# Nanobody changes against a carboxymuconolactone decarboxylase-like protein

The nanobody covered a surface built from the target's last helix, the short C-terminal tail beyond it, a central helical stretch and a patch near the N-terminus. The target was a carboxymuconolactone decarboxylase-like domain-containing protein from Pseudomonadota. All structures here were modeled, so every effect on binding is a prediction rather than a measurement.

Target sequence: MDTRDLHDKGLKLRREIFGREAVEQRMNAFGAFGEPLQNMINTYAYGDVWSRSTLPLKTKSLAAIAMTAAIGRAAELRVHVNGALTNGCTAEEIREVLLLVALYCGIPAANEGHRIAHDVLRERGAA

Starting nanobody: QVQLQESGGGLVQPGGSLRLSCAASGFDFDLYIMSWVRQAPGEGREWVSYIRSSKGKKYYARSVKGRFTIARDNVKNTLYLLMDSLKSDDTAVYYCARSIRGQNGRPKYSHWGQGTQVTVSS

Computed backbone of the complex, before any changes:
């Protein structure tokens, strides 16, 4: 599979998880300046790592939530809470991961994680 | 522990009315889309109605629109389905389901009640 095929495979998966409109907005956020990064994301994050089958998408989403909460990447945490819900995680499973974050990474990170997850849940219940 | 308990089913004559209730516990009821889904004997599950978490926008399957009314009470954590002008085709087990918006815009179901039987017969 060449790089173009990997890119197209990755973009298809990314759209399935996050929706076409949201993905288009993120891909175009920085115009031509951002295009090489978006190509790397589509090709390698989604075309390779997220497309591997050893861990289910659900499991990868929970891991991504833990990591982004732990390192304080609020924008990416919000992305991955949305993706987790699409990938079949329940609100309760996400909460359990944020409790692990509290235990191993600190309550402030978990507090921010709870707020972001709650906001995403509210948005998806209202929308 | 998420729990959904339906009640209010029963036997009713054609043209009659029933009110279904679903008591919810173990989660923040007002955050979620709540749905009614029914299953007739020998059939797959059929979406009936859903109601958004706040502001209460309501959606109905074509087969029940104008006859059924969904409502929610976020203080009592209870979902309702008011069923009027019942027909024999409405005979089914009715399930309460907790949902969120899916990427296709339709509810994605996470938790289900045990169901309540509605039988419309003369």
């Amino acid at each position: 599979m060449d790089t173009r095929d990997l890119h197209d495979k990755g973009l298809k998966l990314r759209r399935e998880i996050f929706g076409r409109e949201a993905v288009e907005q993120r891909m175009n956020a920085f115009g031509a300046f951002g295009e090489p990064l978006q190509n790397m994301i589509n090709t390698y994050a989604y075309g390779d790592v997220w497309s591997r089958s050893t861990l289910p998408l659900k499991t990868k989403s929970l891991a991504a939530i833990a990591m982004t909460a732990a390192i304080g990447r609020a924008a990416e945490l919000r992305v991955h809470v949305n993706g987790a819900l699409t990938n079949g995680c329940t609100a309760e499973e996400i909460r359990e991961v944020l409790l692990l974050v509290a235990l191993y990474c600190g309550i402030p990170a978990a507090n921010e994680g709870h707020r972001i997850a709650h906001d995403v849940l509210r948005e998806r219940g209202a929308a | 522990q998420v729990q959904l308990q339906e009640s209010g089913g029963g036997l009713v004559q054609p043209g009659g009315s029933l009110r279904l209730s679903c008591a919810a516990s173990g989660f923040d009821f007002d955050l979620y889309i709540m749905s009614w889904v029914r299953q007739a004997p020998g059939e797959g599950r059929e979406w009936v109605s859903y109601i958004r978490s706040s502001k209460g926008k309501k959606y109905y399957a074509r087969s029940v629109k104008g006859r059924f009314t969904i409502a929610r009470d976020n203080v009592k954590n209870t979902l309702y389905l008011l069923m009027d002008s019942l027909k024999s085709d409405d005979t089914a087990v009715y399930y309460c389901a907790r949902s969120i918006r899916g990427q296709n815009g339709r509810p994605k179901y996470s938790h289900w009640g045990q169901g309540t039987q509605v039988t419309v017969s003369s």

Numbering runs sequentially along each chain, without an antibody scheme. Each mutant was made from the running best and compared with it.

## I100→L

With I100→L in CDR3, the mutant ranked far higher and became the running best. Both side chains lay against target L85 and R124. Elsewhere, binder L31 gained contact with target L121, while binder Q103 stopped packing against target I17. Leucine branches farther from the backbone than isoleucine and may fit better between target L85 and the aliphatic stem of R124.

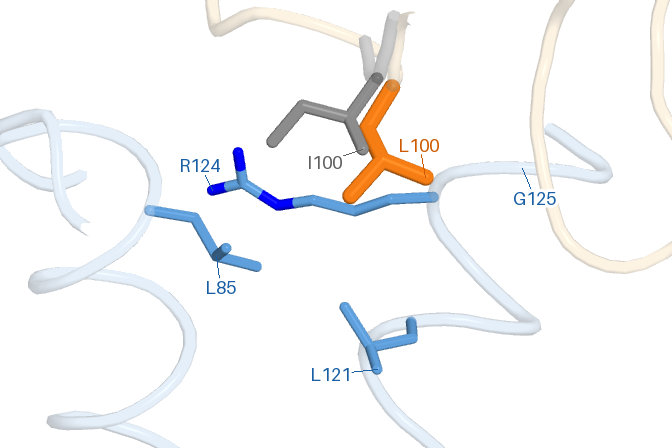
I100→L beside target L85, L121 and R124, with the old side chain gray, the new one orange and target residues blue. Here and below, any dashes link polar atoms that lie close in one sampled model; the description keeps to bonds found in a majority of the models.

## R101→L + Q103→A

The CDR3 pair R101→L + Q103→A underperformed badly in silico and was dropped. Leucine kept arginine's backbone hydrogen bonds to target R124 and removed a close approach of positive charges. Alanine touched only target F18, giving up glutamine's hydrogen bonds to target T86 and the I17 backbone, although binder K108 gained one to the T86 backbone. The shorter reach at 103 may have mattered, but neither change was isolated.

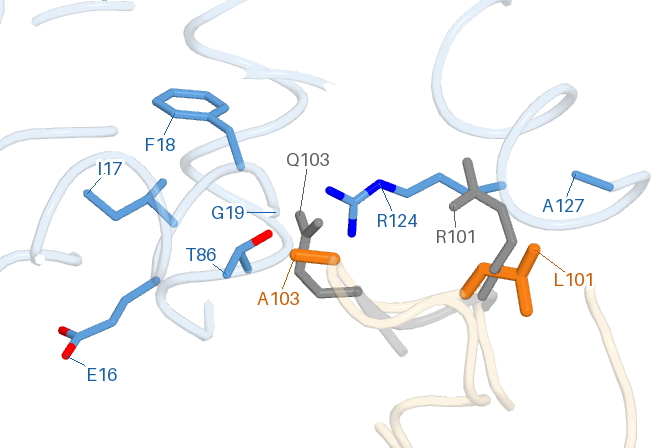
R101→L and Q103→A with target I17, F18, T86, R124 and A127.

## I33→S

I33→S in CDR1 gave a much poorer predicted binder, so isoleucine stayed. Packing against target G125 gave way to a hydrogen bond with its backbone, and binder L31 lost target L121. Glycine leaves the main chain exposed, and covering it with a nonpolar group was apparently worth more than a polar bond.

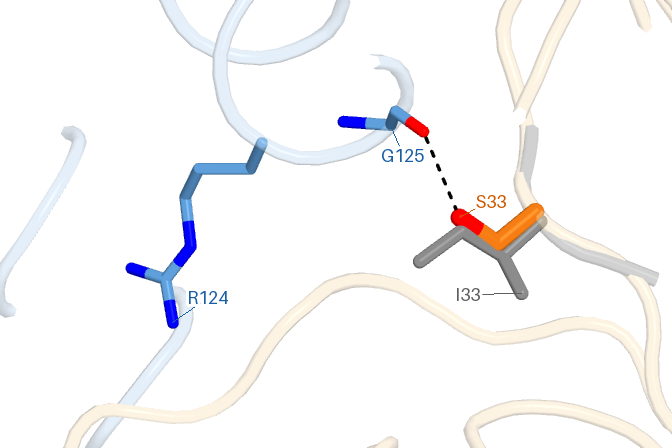
I33→S next to target R124 and G125.

## K58→T + Q103→I

K58→T + Q103→I outperformed the running best in silico, and both changes were carried forward. Position 58 in CDR2 had no lasting target contact with either residue. At 103, isoleucine traded glutamine's hydrogen bonds for broader packing across target E16, I17, F18, G19 and T86. This partly hydrophobic patch plausibly suits a nonpolar side chain, though a contribution from K58→T cannot be excluded.

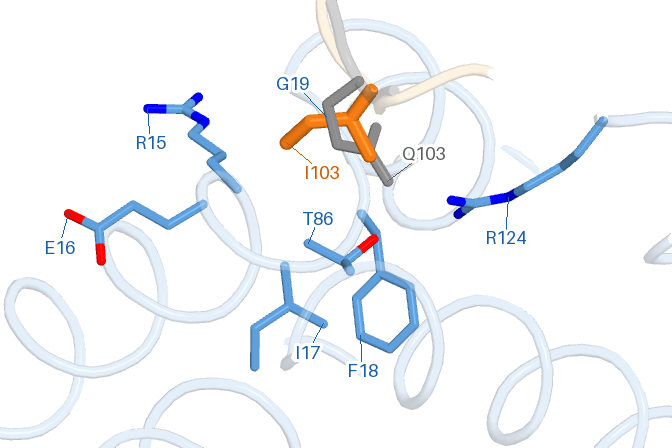
Q103→I among target E16, I17, F18, G19 and T86.

## I33→V

On its own, I33→V was computed to be strongly unfavorable and was not kept. Valine rested on target G125 just as isoleucine had, so the contacts do not explain the drop. Isoleucine's extra carbon may provide a closer fit.

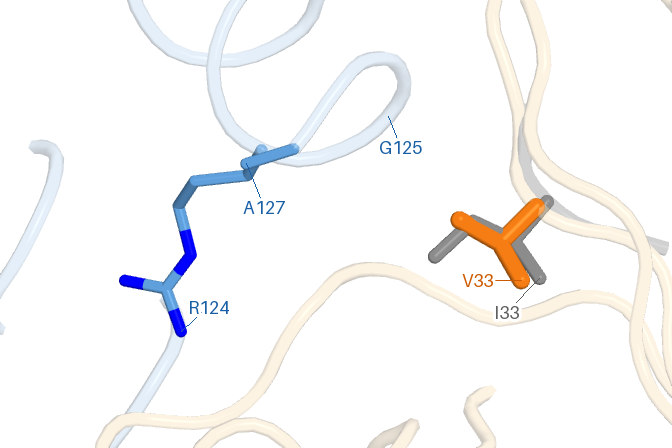
I33→V near target R124, G125 and A127.

## I33→V + S54→D

The mutant carrying I33→V + S54→D ranked lower, leaving the running best in place. Valine again met target G125. In CDR2, serine 54 had made no stable contact, whereas aspartate reached target A126 and A127 and hydrogen-bonded to the A127 backbone. The loss was smaller than with I33→V alone, which suggests that this hold on the tail compensated in part.

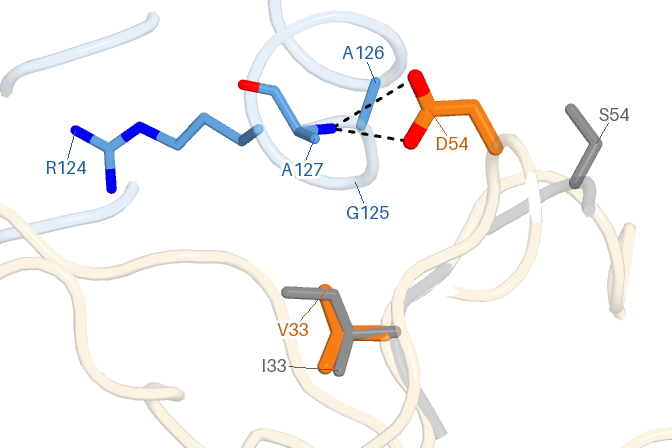
I33→V and S54→D along target G125, A126 and A127.

## L31→V + R98→E

L31→V + R98→E ranked far lower and was discarded. The mutant could not be placed reliably on the target, so its contacts are unknown. Previously, binder L31 had covered target H118, L121 and R122, and binder R98 had formed a salt bridge with target E92. Glutamate would be expected to repel E92, and valine might fall short of the helix; either could have contributed.

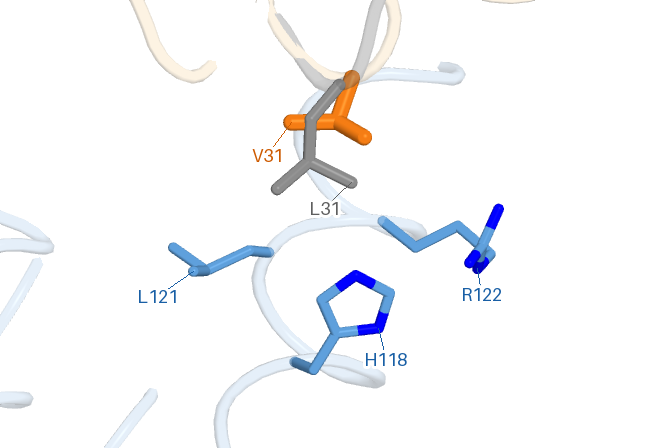
L31→V, overlaid on the earlier design's pose, with target H118, L121 and R122.

## R101→Y

The single change R101→Y underperformed in silico, and arginine was retained. Tyrosine preserved the backbone hydrogen bonds to target R124 but touched target A126 instead of A127. Binder I103 lost target I17, while binder K108 gained a hydrogen bond to the target T86 backbone. Removing the positive charge near R124 brought no net benefit, perhaps because a flexible arginine fits there better than a rigid ring.

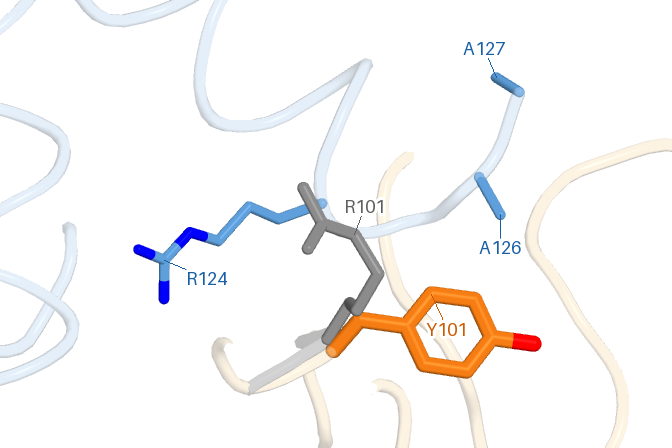
R101→Y beside target R124, A126 and A127.

## I33→Y + R101→Y

Combining I33→Y + R101→Y produced a far poorer predicted binder, which was set aside. No dependable model of the complex emerged to show what became of the contacts with target G125 and R124. Since R101→Y alone had cost less, tyrosine at 33 probably added to the damage, possibly by crowding the target backbone.

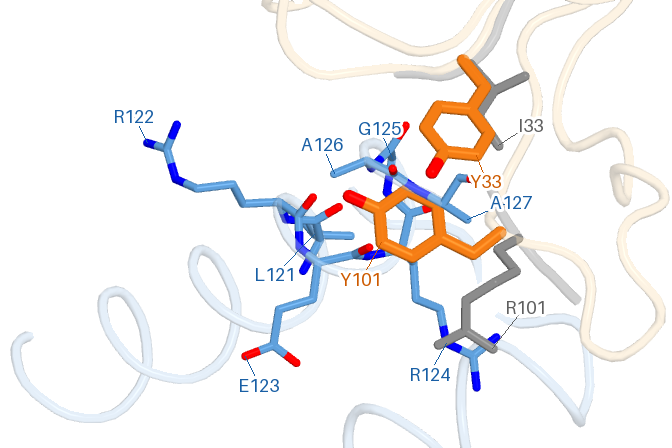
I33→Y and R101→Y, superposed on the earlier design's pose, with target L121 through A127.

## I33→Y + S53→V

I33→Y + S53→V was computed to be highly unfavorable and went no further. Its position on the target was uncertain. Both original residues had converged on target G125, with binder S53 hydrogen-bonding to its backbone through both main chain and hydroxyl. Valine lacks that hydroxyl and tyrosine adds bulk, so both could have disturbed this close fit.

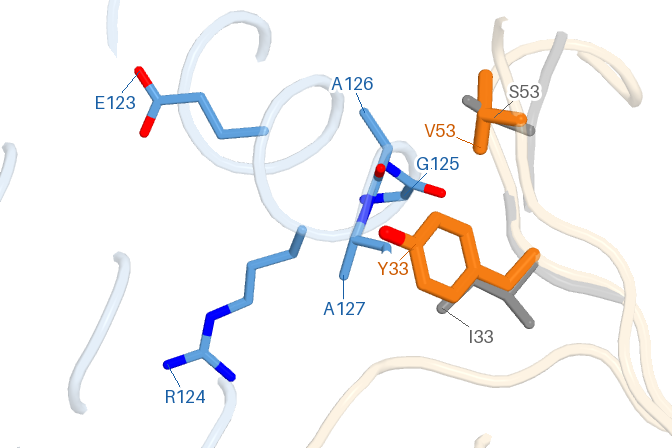
I33→Y and S53→V, placed on the earlier design's pose, with target E123 through A127.

## S53→L + R98→M

The S53→L + R98→M mutant ranked far below the running best and was rejected. It yielded no trustworthy binding geometry. Leucine cannot make serine's side-chain hydrogen bond to target G125, and neutral methionine cannot replace the salt bridge to target E92. Losing these polar anchors is a likely explanation, although their shares cannot be separated.

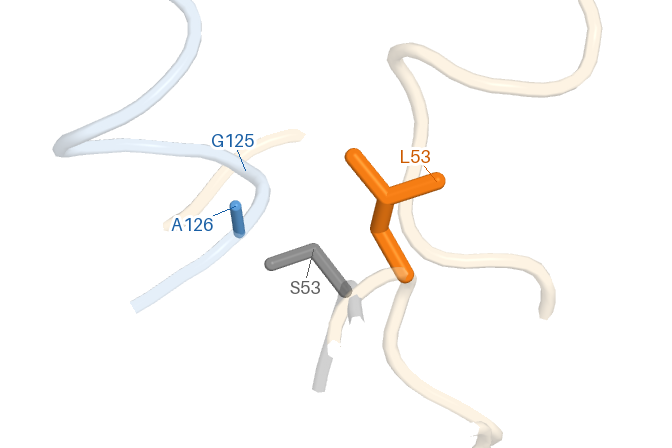
S53→L next to target G125 and A126.

## L100→I + R101→L

Together, L100→I + R101→L underperformed by a wide margin in silico, and neither was kept. Position 100 held target L85 but lost R124, while position 101 kept its backbone bonds to target R124 but lost A127. Binder S53 also lost its main-chain bond to target G125, and binder L31 and R52 found new backbone partners near the target's C-terminus. The tail seems to have settled into a less favorable arrangement.

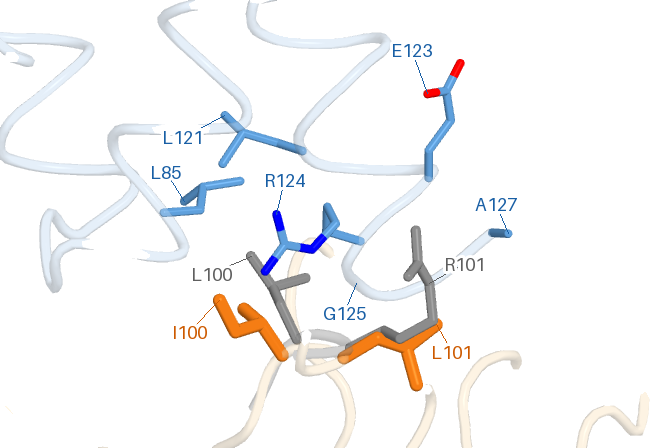
L100→I and R101→L with target L85, R124, G125 and A127.

## L100→I + I103→P

A much poorer predicted binder resulted from L100→I + I103→P, so the running best stood. Isoleucine 100 still touched target L85 and R124. Proline retained target I17, F18 and T86 but no longer reached E16 or G19. It may also have constrained CDR3, though undoing the favorable leucine at 100 could account for much of the loss.

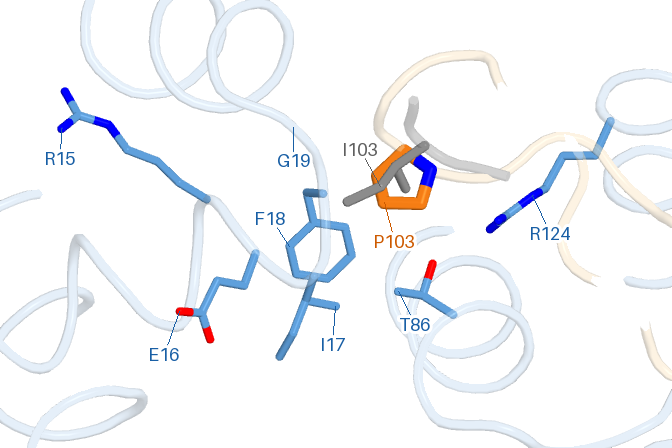
I103→P facing target E16, I17, F18, G19 and T86.

## R52→T + S54→D

The CDR2 pair R52→T + S54→D was computed to be favorable and became the running best. Threonine gave up arginine's hydrogen bond to the target A126 backbone but lay against both A126 and A127. Aspartate, unlike serine, touched target A126 and hydrogen-bonded to the A127 backbone. Binder K57 also reached target A127, while binder R101 left it and gained a bond to the target E123 backbone. A shorter residue at 52 may have let the tail nestle against CDR2, but R52→T was never tested alone.

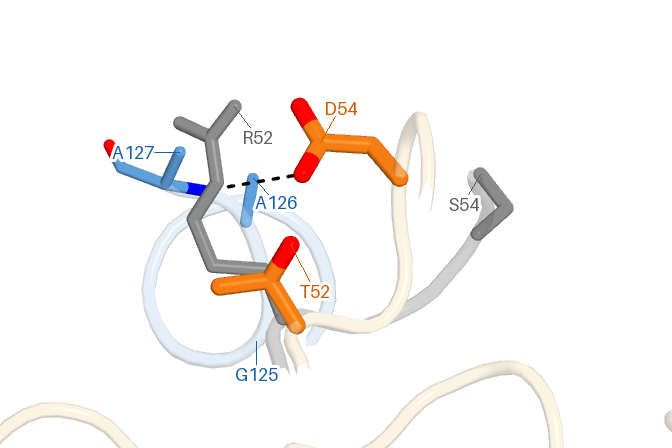
R52→T and S54→D alongside target G125, A126 and A127.

## L100→I + I103→Q

L100→I + I103→Q, which restored two starting residues, ranked lower and was not adopted. Position 100 kept the same partners. Glutamine recovered its hydrogen bonds to target I17 and T86 but lacked isoleucine's contacts with target F18 and G19. This fits a preference for nonpolar coverage there, although the change at 100 could also explain the result.

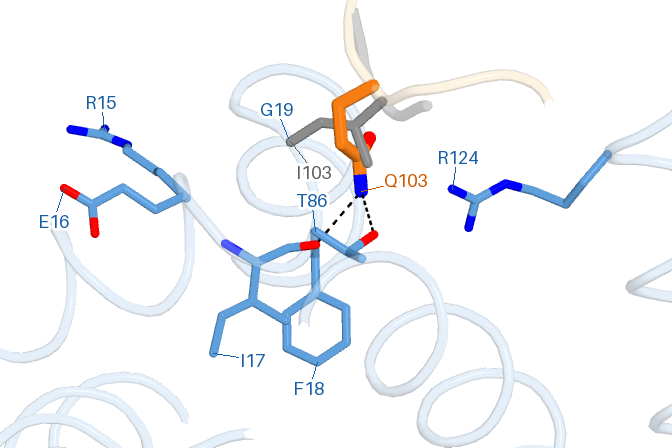
I103→Q near target I17, F18, G19 and T86.

## L31→T + R101→D

With L31→T + R101→D, the mutant underperformed severely in silico and was not carried forward. The modeled complex was too uncertain to assign contacts. Threonine offers less nonpolar surface than leucine had presented to target H118, L121 and R122. Aspartate might seem to complement target R124, but it would also put negative charge near the backbone carbonyls at the helix end, where arginine had bonded to target E123. Both explanations remain tentative.

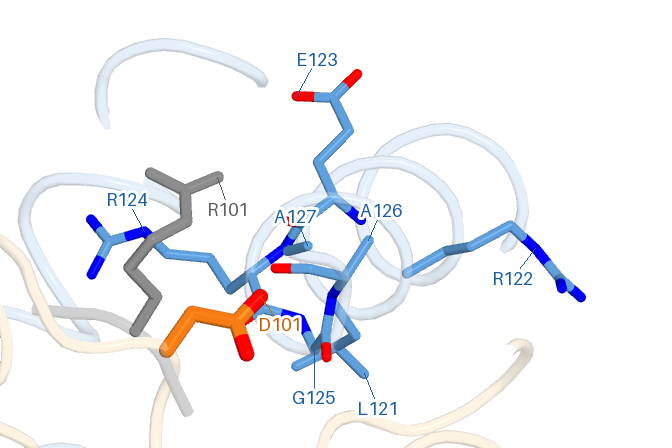
R101→D, mapped onto the earlier design's pose, with target E123, R124 and their neighbors.

## I100→L + K58→T + Q103→I + R52→T + S54→D

The best design overall carried these five changes. It ranked far higher than the starting nanobody, and its interface was predicted with confidence.

Final sequence: QVQLQESGGGLVQPGGSLRLSCAASGFDFDLYIMSWVRQAPGEGREWVSYITSDKGKTYYARSVKGRFTIARDNVKNTLYLLMDSLKSDDTAVYYCARSLRGINGRPKYSHWGQGTQVTVSS

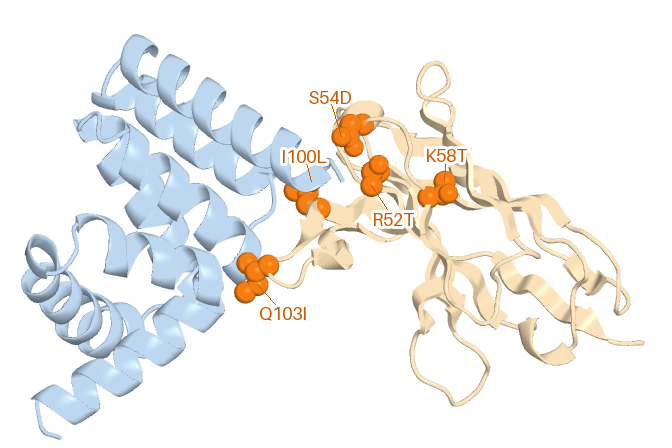
The whole final complex, with the target pale blue, the binder pale orange and side chains that differ from the start as orange spheres.

## What the predictions favor on this target

The predictions favored a binder that gripped the exposed backbone at the target's C-terminus. Binder I33 and the small, hydroxyl-bearing S53 met target G125, while binder R101 bonded to target E123 and R124. Short polar residues at binder 52 and 54, threonine and aspartate together, suited target A126 and A127.

Around that grip, the models preferred aliphatic side chains: leucine at 100 against target L85 and R124, and probably isoleucine at 103 over target F18, G19 and T86. Binder L31 on the last helix and the binder R98 salt bridge to target E92 appeared worth preserving, although both were changed only in pairs.

The clearest things to avoid were serine or valine at binder 33, isoleucine at 100 and tyrosine at 101. Paired changes also argued against tyrosine at 33, nonpolar residues at 53, smaller residues at 31, alanine or proline at 103, and removing the positive charge at 98 or 101.